# Reshaping a nanobody against a YheU family protein

The nanobody covers two neighbouring patches on its target, a YheU family protein from Gammaproteobacteria: a helix and loop near the N-terminus, and a pair of strands joined by a turn. All structures here are computer models, and every binding outcome is a prediction drawn from them rather than a measurement.

Target sequence: MENLIEVPWDQLAEDTLQRLVEEFVTRDGTDYGEQEIELSRKVSQVVAGIKKKEYLIVYDQEMDSVHIVTAQQWRAAGG

Starting nanobody: EVQLVESGGGLVQPGGSLRLSCAASGFAISDRGTSWVRQAPGKGLEWIGRIVRDGIALYNPSLKSLVTISRDNSKNTLYLQMNSLRAEDTATYYCATNSGGGMPGGLDYWGQGTTVTVSS

Modelled complex:
Amino acid sequence: MENLIEVPWDQLAEDTLQRLVEEFVTRDGTDYGEQEIELSRKVSQVVAGIKKKEYLIVYDQEMDSVHIVTAQQWRAAGG
Amino acid sequence: EVQLVESGGGLVQPGGSLRLSCAASGFAISDRGTSWVRQAPGKGLEWIGRIVRDGIALYNPSLKSLVTISRDNSKNTLYLQMNSLRAEDTATYYCATNSGGGMPGGLDYWGQGTTVTVSS
Repeated sequence: MENLIEVPWDQLAEDTLQRLVEEFVTRDGTDYGEQEIELSRKVSQVVAGIKKKEYLIVYDQEMDSVHIVTAQQWRAAGG
Repeated sequence: EVQLVESGGGLVQPGGSLRLSCAASGFAISDRGTSWVRQAPGKGLEWIGRIVRDGIALYNPSLKSLVTISRDNSKNTLYLQMNSLRAEDTATYYCATNSGGGMPGGLDYWGQGTTVTVSS
């Protein structure tokens, strides 16, 4: 989507970053409900991945919202 | 007609705290993001941060530890909490929004500003 702008991770407060990542890892319907340790581990992996640019935080100018994409999705969208 | 009115500025001692308000009219603050920007005397505009439509706050990293942006949708008001203020935080503080989405630099509607002076 041409209206996406990359947002550096350090523009978010730490607790906001963690909650955003939690929503991302649970959005695909992956069942973490009985395995909180596995969810916490995955969240930590994605946070680290954001700092390594394996995932990106993006601002959608059309929707005025923030979400996470993979680097592959970003490159496929012309990012 | 879109209007933004800042308030809460004044004189504060170094190390002090201050909460600024931005009352919005002509649009719902829950429907579009609104930003805080400041201008110190004799200097250019400095983006402080933005609360986006879904309520996530983005910050200038150099200011992130000193400020918090929040909003109260029922009062159609944006807030800027500032802590541990220093003389270099002396500035006129503006809230601003745009006609569509976007980051600072595309801001079309501005308030008149509220002046914060940090002085011993």

Residues are numbered sequentially along each chain, not by an antibody scheme. Of the binder's three recognition loops, the CDRs, CDR2 makes most of the starting contacts. Its R50 forms a salt bridge with target D64, while its V52, I56 and L58 gather around target V66. Binder framework residues W47, P61 and K64 meet the helical patch.

Each trial is compared with the parent sequence, the best design so far. Substitutions always refer to the binder.

## Trial 1: V52Y + L58T + Y59M

In CDR2, V52 rests against target Y59, D64 and V66, L58 against target L12 and V66, and binder Y59 shares a backbone hydrogen bond with target Q11. What happens when all three change?

Result: The modelled interaction gets weaker, and the parent sequence stays. The binder docks differently, with Y52 against target F24, R27 and D28, T58 grazing target V69, and M59 lacking a stable partner. Tyrosine may be too bulky for valine's original site.

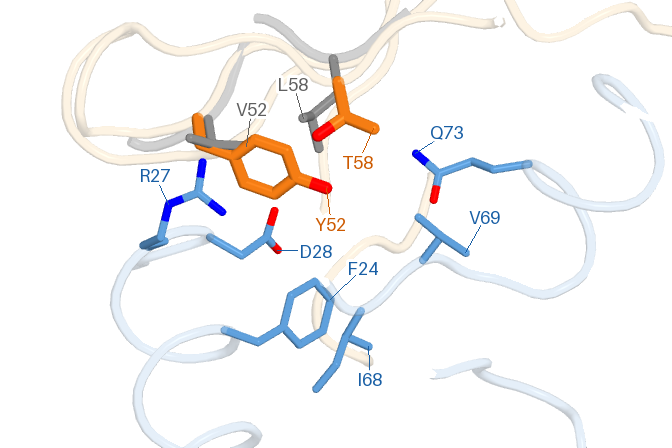
V52Y and L58T near target F24, R27, D28 and V69, with the old binder overlaid on the new pose, old side chains gray, new ones orange and target residues blue. Each close-up shows one of several predicted models, with close polar atoms joined by dashes; the text goes by what most predictions agree on, which may be fewer bonds.

## Trial 2: A57V + G101S + M103L

A57 in CDR2 brushes target Q11 and L12. In CDR3, G101 grazes target Q61 and M103 lies against target Y59. How do valine, serine and leucine compare?

Result: The modelled interaction gets stronger, and all three substitutions enter the parent sequence. V57 keeps the same light contacts, S101 skims target E62, and L103 skims target N3 and E62. Binder D54 loses its packing against target S65. These contacts do not explain the gain.

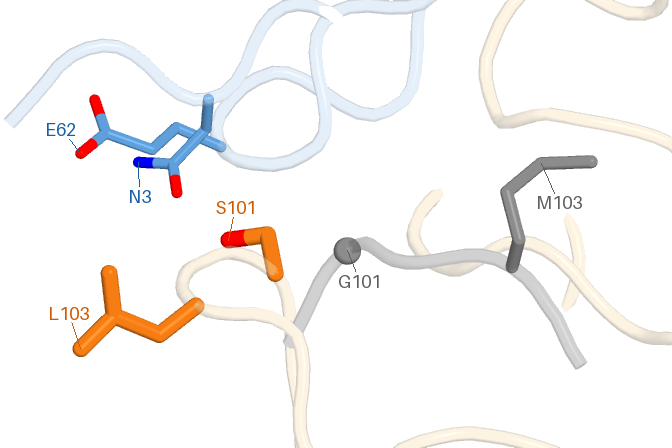
M103L and G101S beside target N3 and E62, with the old binder overlaid on the new pose.

## Trial 3: V52N + Y59N

Binder V52 sits against target Y59, D64 and V66, while binder Y59 bonds to the backbone of target Q11. What does asparagine do at both CDR2 positions?

Result: The modelled interaction gets much weaker, with no reliable placement of the binder. Burying a polar amide at position 52 is probably costly, though the other substitution may contribute.

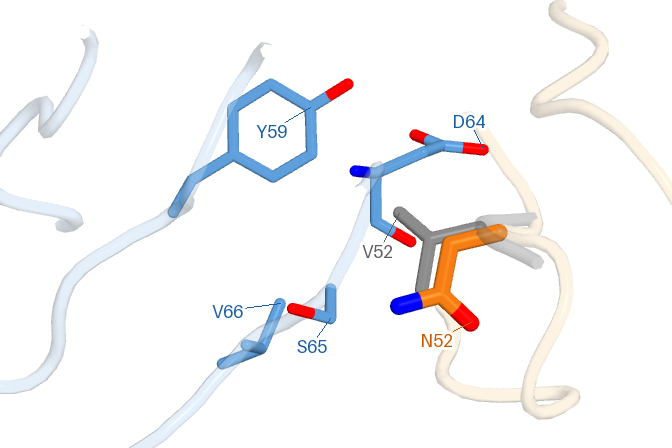
V52N overlaid on the earlier pose, among target Y59, D64, S65 and V66.

## Trial 4: G33H + R50Y + Y59L

Target D64 holds both the backbone of G33 in CDR1 and the charged side chain of R50 in CDR2. What follows from replacing these along with binder Y59, the backbone partner of target Q11?

Result: A much weaker modelled interaction follows, and the docking becomes uncertain. Tyrosine cannot form arginine's salt bridge, and histidine may crowd the space beside target D64.

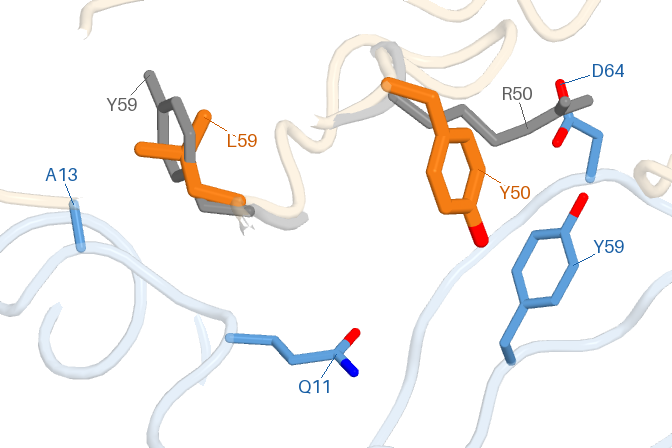
R50Y and Y59L overlaid on the earlier pose, near target Q11, A13, Y59 and D64.

## Trial 5: G33Y + G102D + P104N

The backbone of G33 hydrogen-bonds to target D64. In CDR3, G102 brushes target Q61 and P104 leans on it. How does the binder respond to new side chains in both loops?

Result: Its modelled interaction weakens sharply, leaving no trustworthy pose. Glycine permits unusual backbone angles and proline restricts them, so these replacements may reshape the loops.

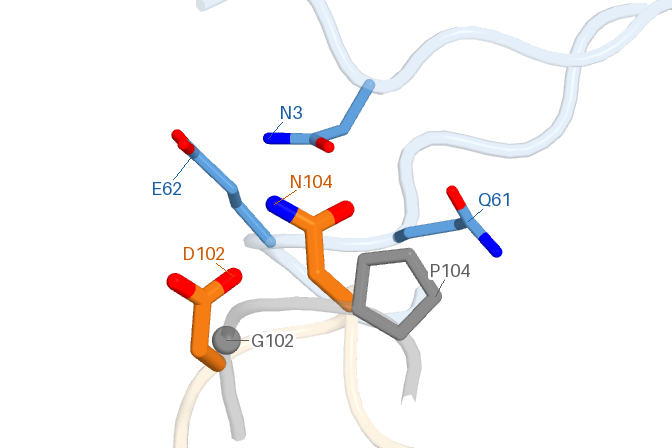
P104N and G102D overlaid on the earlier pose, beside target N3, Q61 and E62.

## Trial 6: I29V + V52L

I29 in CDR1 has no lasting target contact, whereas V52 meets target Y59, D64 and V66. What if the first loses a carbon and the second gains one?

Result: The modelled interaction strengthens, and both substitutions are carried forward. L52 keeps valine's partners and adds target S65, although binder R53 loses its bond to the backbone of target D64. Leucine plausibly fills the site better, but its effect cannot be separated from that of I29V.

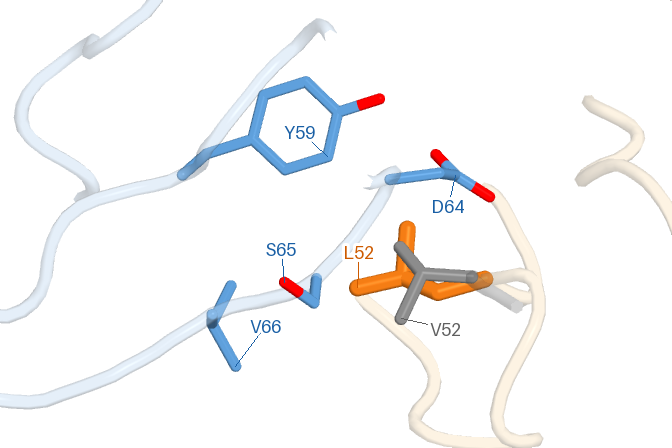
V52L among target Y59, D64, S65 and V66.

## Trial 7: R53K + Y59K

In CDR2, R53 lies against target D64 and bonds to it through its own backbone, while binder Y59 pairs with the backbone of target Q11. How does lysine fare in both places?

Result: The modelled interaction gets far weaker. Yet those contacts persist, and K53 also bonds to the backbone of target M63. The contacts leave this loss unexplained, although the tyrosine ring might help support the binder's own structure.

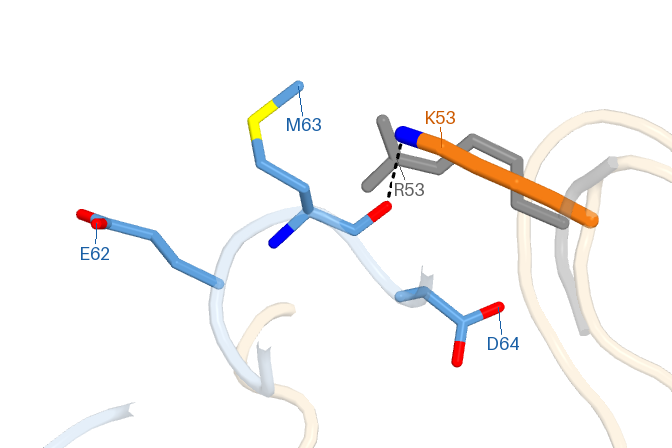
R53K beside target E62, M63 and D64.

## Trial 8: V57G + L58F + Y59T

Along CDR2, V57 skims target Q11 and L12, L58 lies against target L12 and V66, and binder Y59 bonds to target Q11. What comes of rewriting this stretch?

Result: The modelled interaction weakens greatly, and the binder's position is unresolved. Glycine may loosen the segment, and phenylalanine may fit poorly in leucine's space.

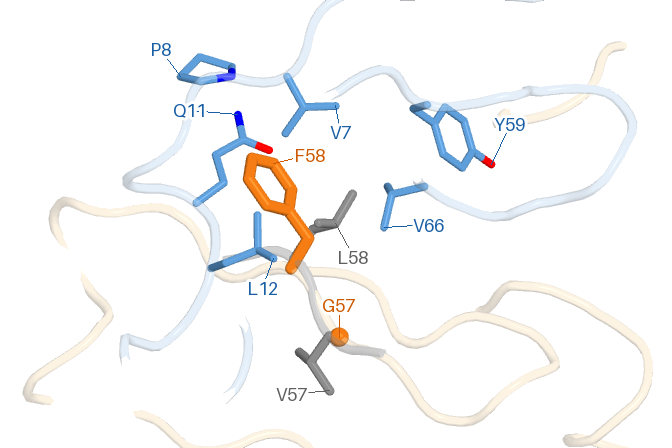
L58F and V57G overlaid on the earlier pose, near target V7, Q11, L12 and V66.

## Trial 9: L58V + P104Y

L58 in CDR2 contacts target L12 and V66, and P104 in CDR3 contacts target Q61. What is the effect of shortening one and enlarging the other?

Result: The pair gives a far weaker modelled interaction and no dependable pose. Valine may fall short of leucine's hydrophobic partners, but this trial alone cannot tell which substitution is responsible.

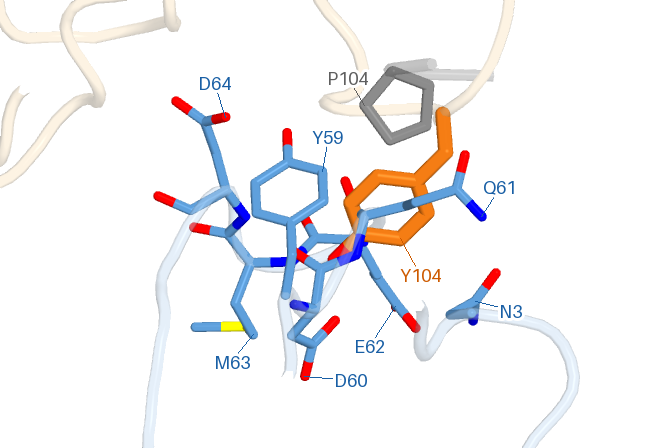
P104Y overlaid on the earlier pose, near target N3 and Y59 through D64.

## Trial 10: R32Q + L52I

R32 in CDR1 only grazes target D64, while L52 covers target Y59, D64, S65 and V66. What happens when one loses its charge and the other branches closer to the backbone?

Result: The modelled interaction gets weaker. Q32 still grazes target D64, but I52 no longer packs against target Y59, which gains a hydrogen bond from binder R50. The lost packing suggests that shape matters at position 52, though the missing charge may also count.

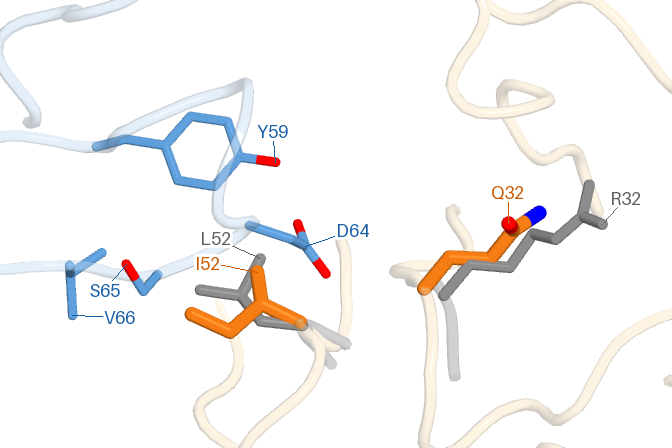
L52I and R32Q with target Y59, D64, S65 and V66.

## Trial 11: L52Q + Y59F

L52 lies across the target's strands, and binder Y59 bonds to the backbone of target Q11. What if the first becomes polar and the second loses its hydroxyl?

Result: The modelled interaction becomes much weaker, and no clear docking emerges. As with asparagine earlier, an amide at position 52 probably suits target Y59 and V66 poorly, although binder Y59 changes in both trials.

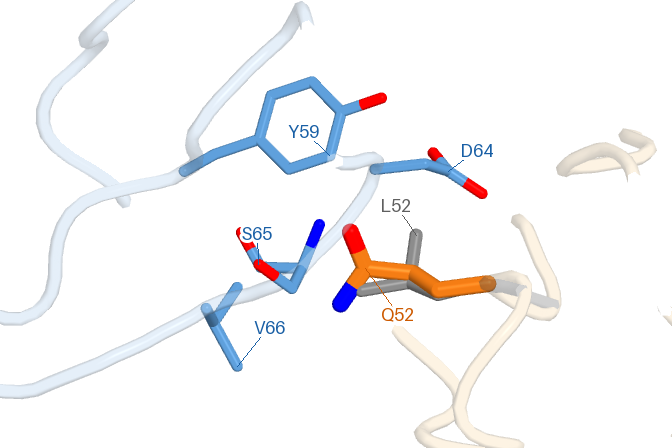
L52Q overlaid on the earlier pose, among target Y59, D64, S65 and V66.

## Trial 12: G33K + V57Y

G33 bonds through its backbone to target D64, and V57 lightly meets target Q11 and L12. How do a positive charge and an aromatic ring fare here?

Result: They weaken the modelled interaction severely, leaving the pose in doubt. Lysine could in principle attract the aspartate, but like histidine and tyrosine it may not fit where glycine does. V57Y could also interfere.

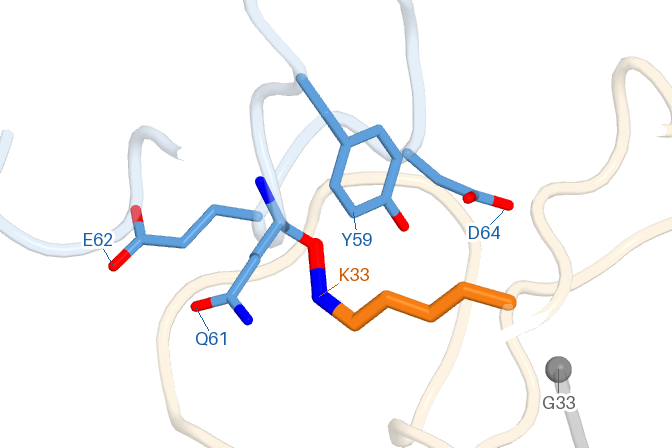
G33K near target Y59, Q61, E62 and D64.

## Trial 13: R50V + L52E + R53F

These CDR2 residues all engage target D64: R50 by a salt bridge, L52 by packing, and R53 by packing and a backbone hydrogen bond. What does changing them together do?

Result: The modelled interaction gets far weaker, and the binder shifts. V50 meets target Q73, E52 just reaches it, and F53 lies against target F24, R27 and D28. Removing two positive charges and adding a negative one likely disfavors the acidic original site.

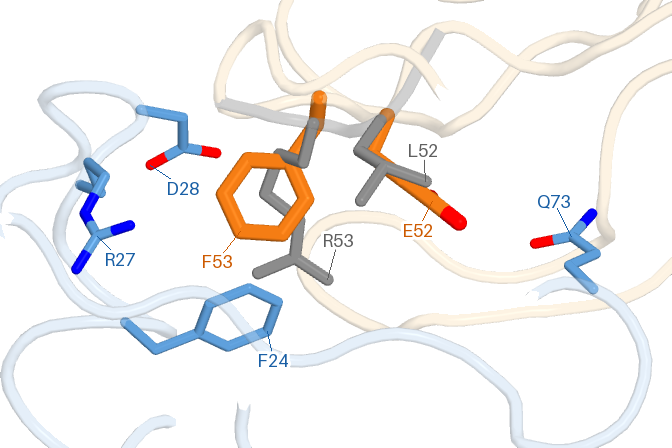
R53F and L52E near target F24, R27, D28 and Q73, with the old binder overlaid on the new pose.

## Trial 14: P104L + G105N

In CDR3, P104 rests on target Q61 and G105 brushes it. How do leucine and asparagine compare?

Result: The modelled interaction is essentially unchanged, so the parent sequence is kept. L104 still rests on target Q61, and N105 has no consistent partner. Proline therefore seems dispensable at position 104.

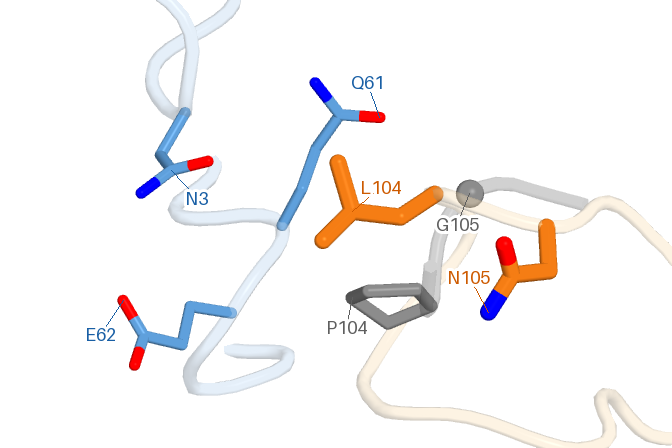
P104L and G105N beside target N3, Q61 and E62.

## Trial 15: R32K + L52R + P104N

R32 skims target D64, L52 covers the target's strands, and P104 leans on target Q61. What follows from one substitution in each CDR?

Result: The modelled interaction weakens steeply, and the binder cannot be placed reliably. Despite nearby target D64, arginine may be too long and polar for leucine's site. The other substitutions may add to the loss.

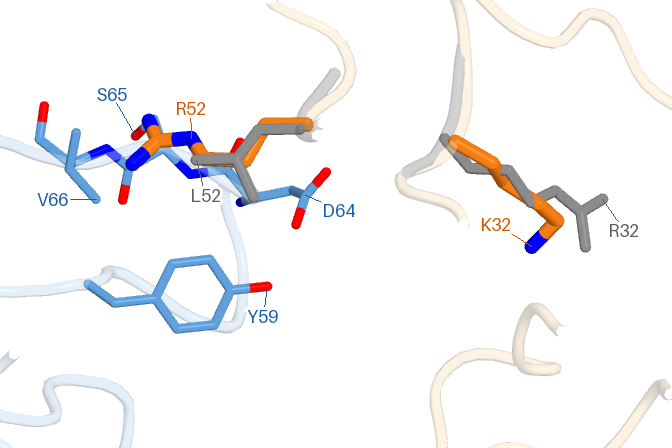
L52R and R32K overlaid on the earlier pose, with target Y59, D64, S65 and V66.

## Trial 16: D31S + P104Y + L107Y

Neither D31 in CDR1 nor L107 in CDR3 holds a stable target contact, while P104 lies against target Q61. What do a serine and two tyrosines bring?

Result: The modelled interaction gets stronger, and this variant becomes the parent sequence. Y104 packs against target Q11 and hydrogen-bonds to it, while S31 and Y107 remain without regular partners. Binder L58, S101 and L103 gain packing against target V7, Q61 and Y59, respectively.

Tyrosine's ring and hydroxyl suit a glutamine, so Y104 may help tie CDR3 to the helical patch, though its companions could act indirectly. P104Y also appears in trial 9, which makes L58V the likelier cause of that loss.

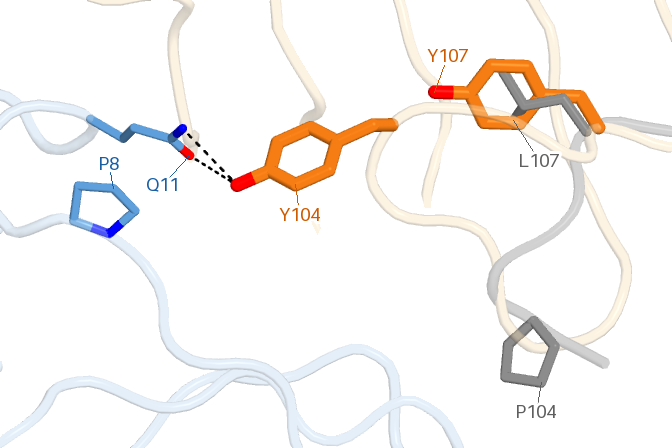
P104Y and L107Y with target P8 and Q11, with the old binder overlaid on the new pose.

## Trial 17: R50V + Y59K + G100Y

R50 forms the salt bridge to target D64, binder Y59 bonds to target Q11, and G100 in CDR3 grazes target Q61. How does this combination fare?

Result: The modelled interaction gets much weaker, with no credible pose. Losing the salt bridge is a likely contributor, as in the other R50 variants.

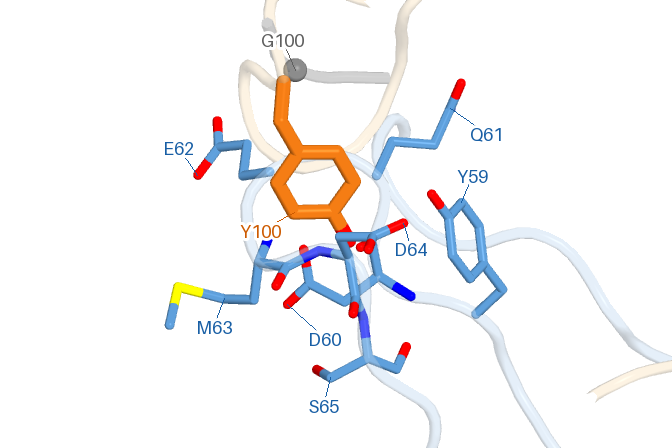
G100Y overlaid on the earlier pose, beside target Y59 through S65.

## The overall best: I29V + D31S + V52L + A57V + G101S + M103L + P104Y + L107Y

The best design combines the substitutions of trials 2, 6 and 16. Its modelled interaction is far stronger than that of the starting nanobody, and its interface is predicted with confidence.

Final sequence: EVQLVESGGGLVQPGGSLRLSCAASGFAVSSRGTSWVRQAPGKGLEWIGRILRDGIVLYNPSLKSLVTISRDNSKNTLYLQMNSLRAEDTATYYCATNSGSGLYGGYDYWGQGTTVTVSS

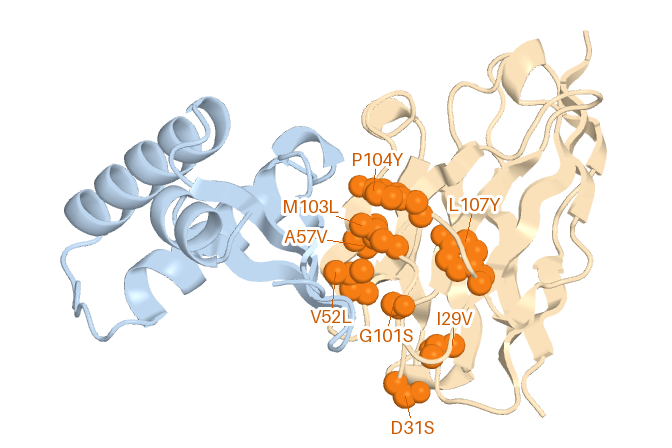
The whole final complex, with the target pale blue, the binder pale orange and side chains that differ from the start as orange spheres.

## What this target wants from a binder

Around target D64, the predictions favor binder R50 for a salt bridge, a compact G33 for a backbone hydrogen bond, and R53 alongside. They favor leucine at binder position 52, against target Y59 and V66, and at position 58, against target V7 and L12. Binder I56 adds hydrophobic contact with target V66.

At the helical patch, they favor keeping binder Y59, whose backbone bonds to target Q11. Every variant replacing it has a weaker modelled interaction, though the ring's role is unclear. Binder W47, P61 and K64 also hold this patch but are untested. CDR3 allows more variation, and the best design uses tyrosine at position 104 to reach target Q11.

Because substitutions always come in groups, these preferences are inferences. The predictions argue against bulky side chains at binder position 33, loss of the charge at 50, polar, charged or aromatic residues at 52, and replacing binder L58 or Y59.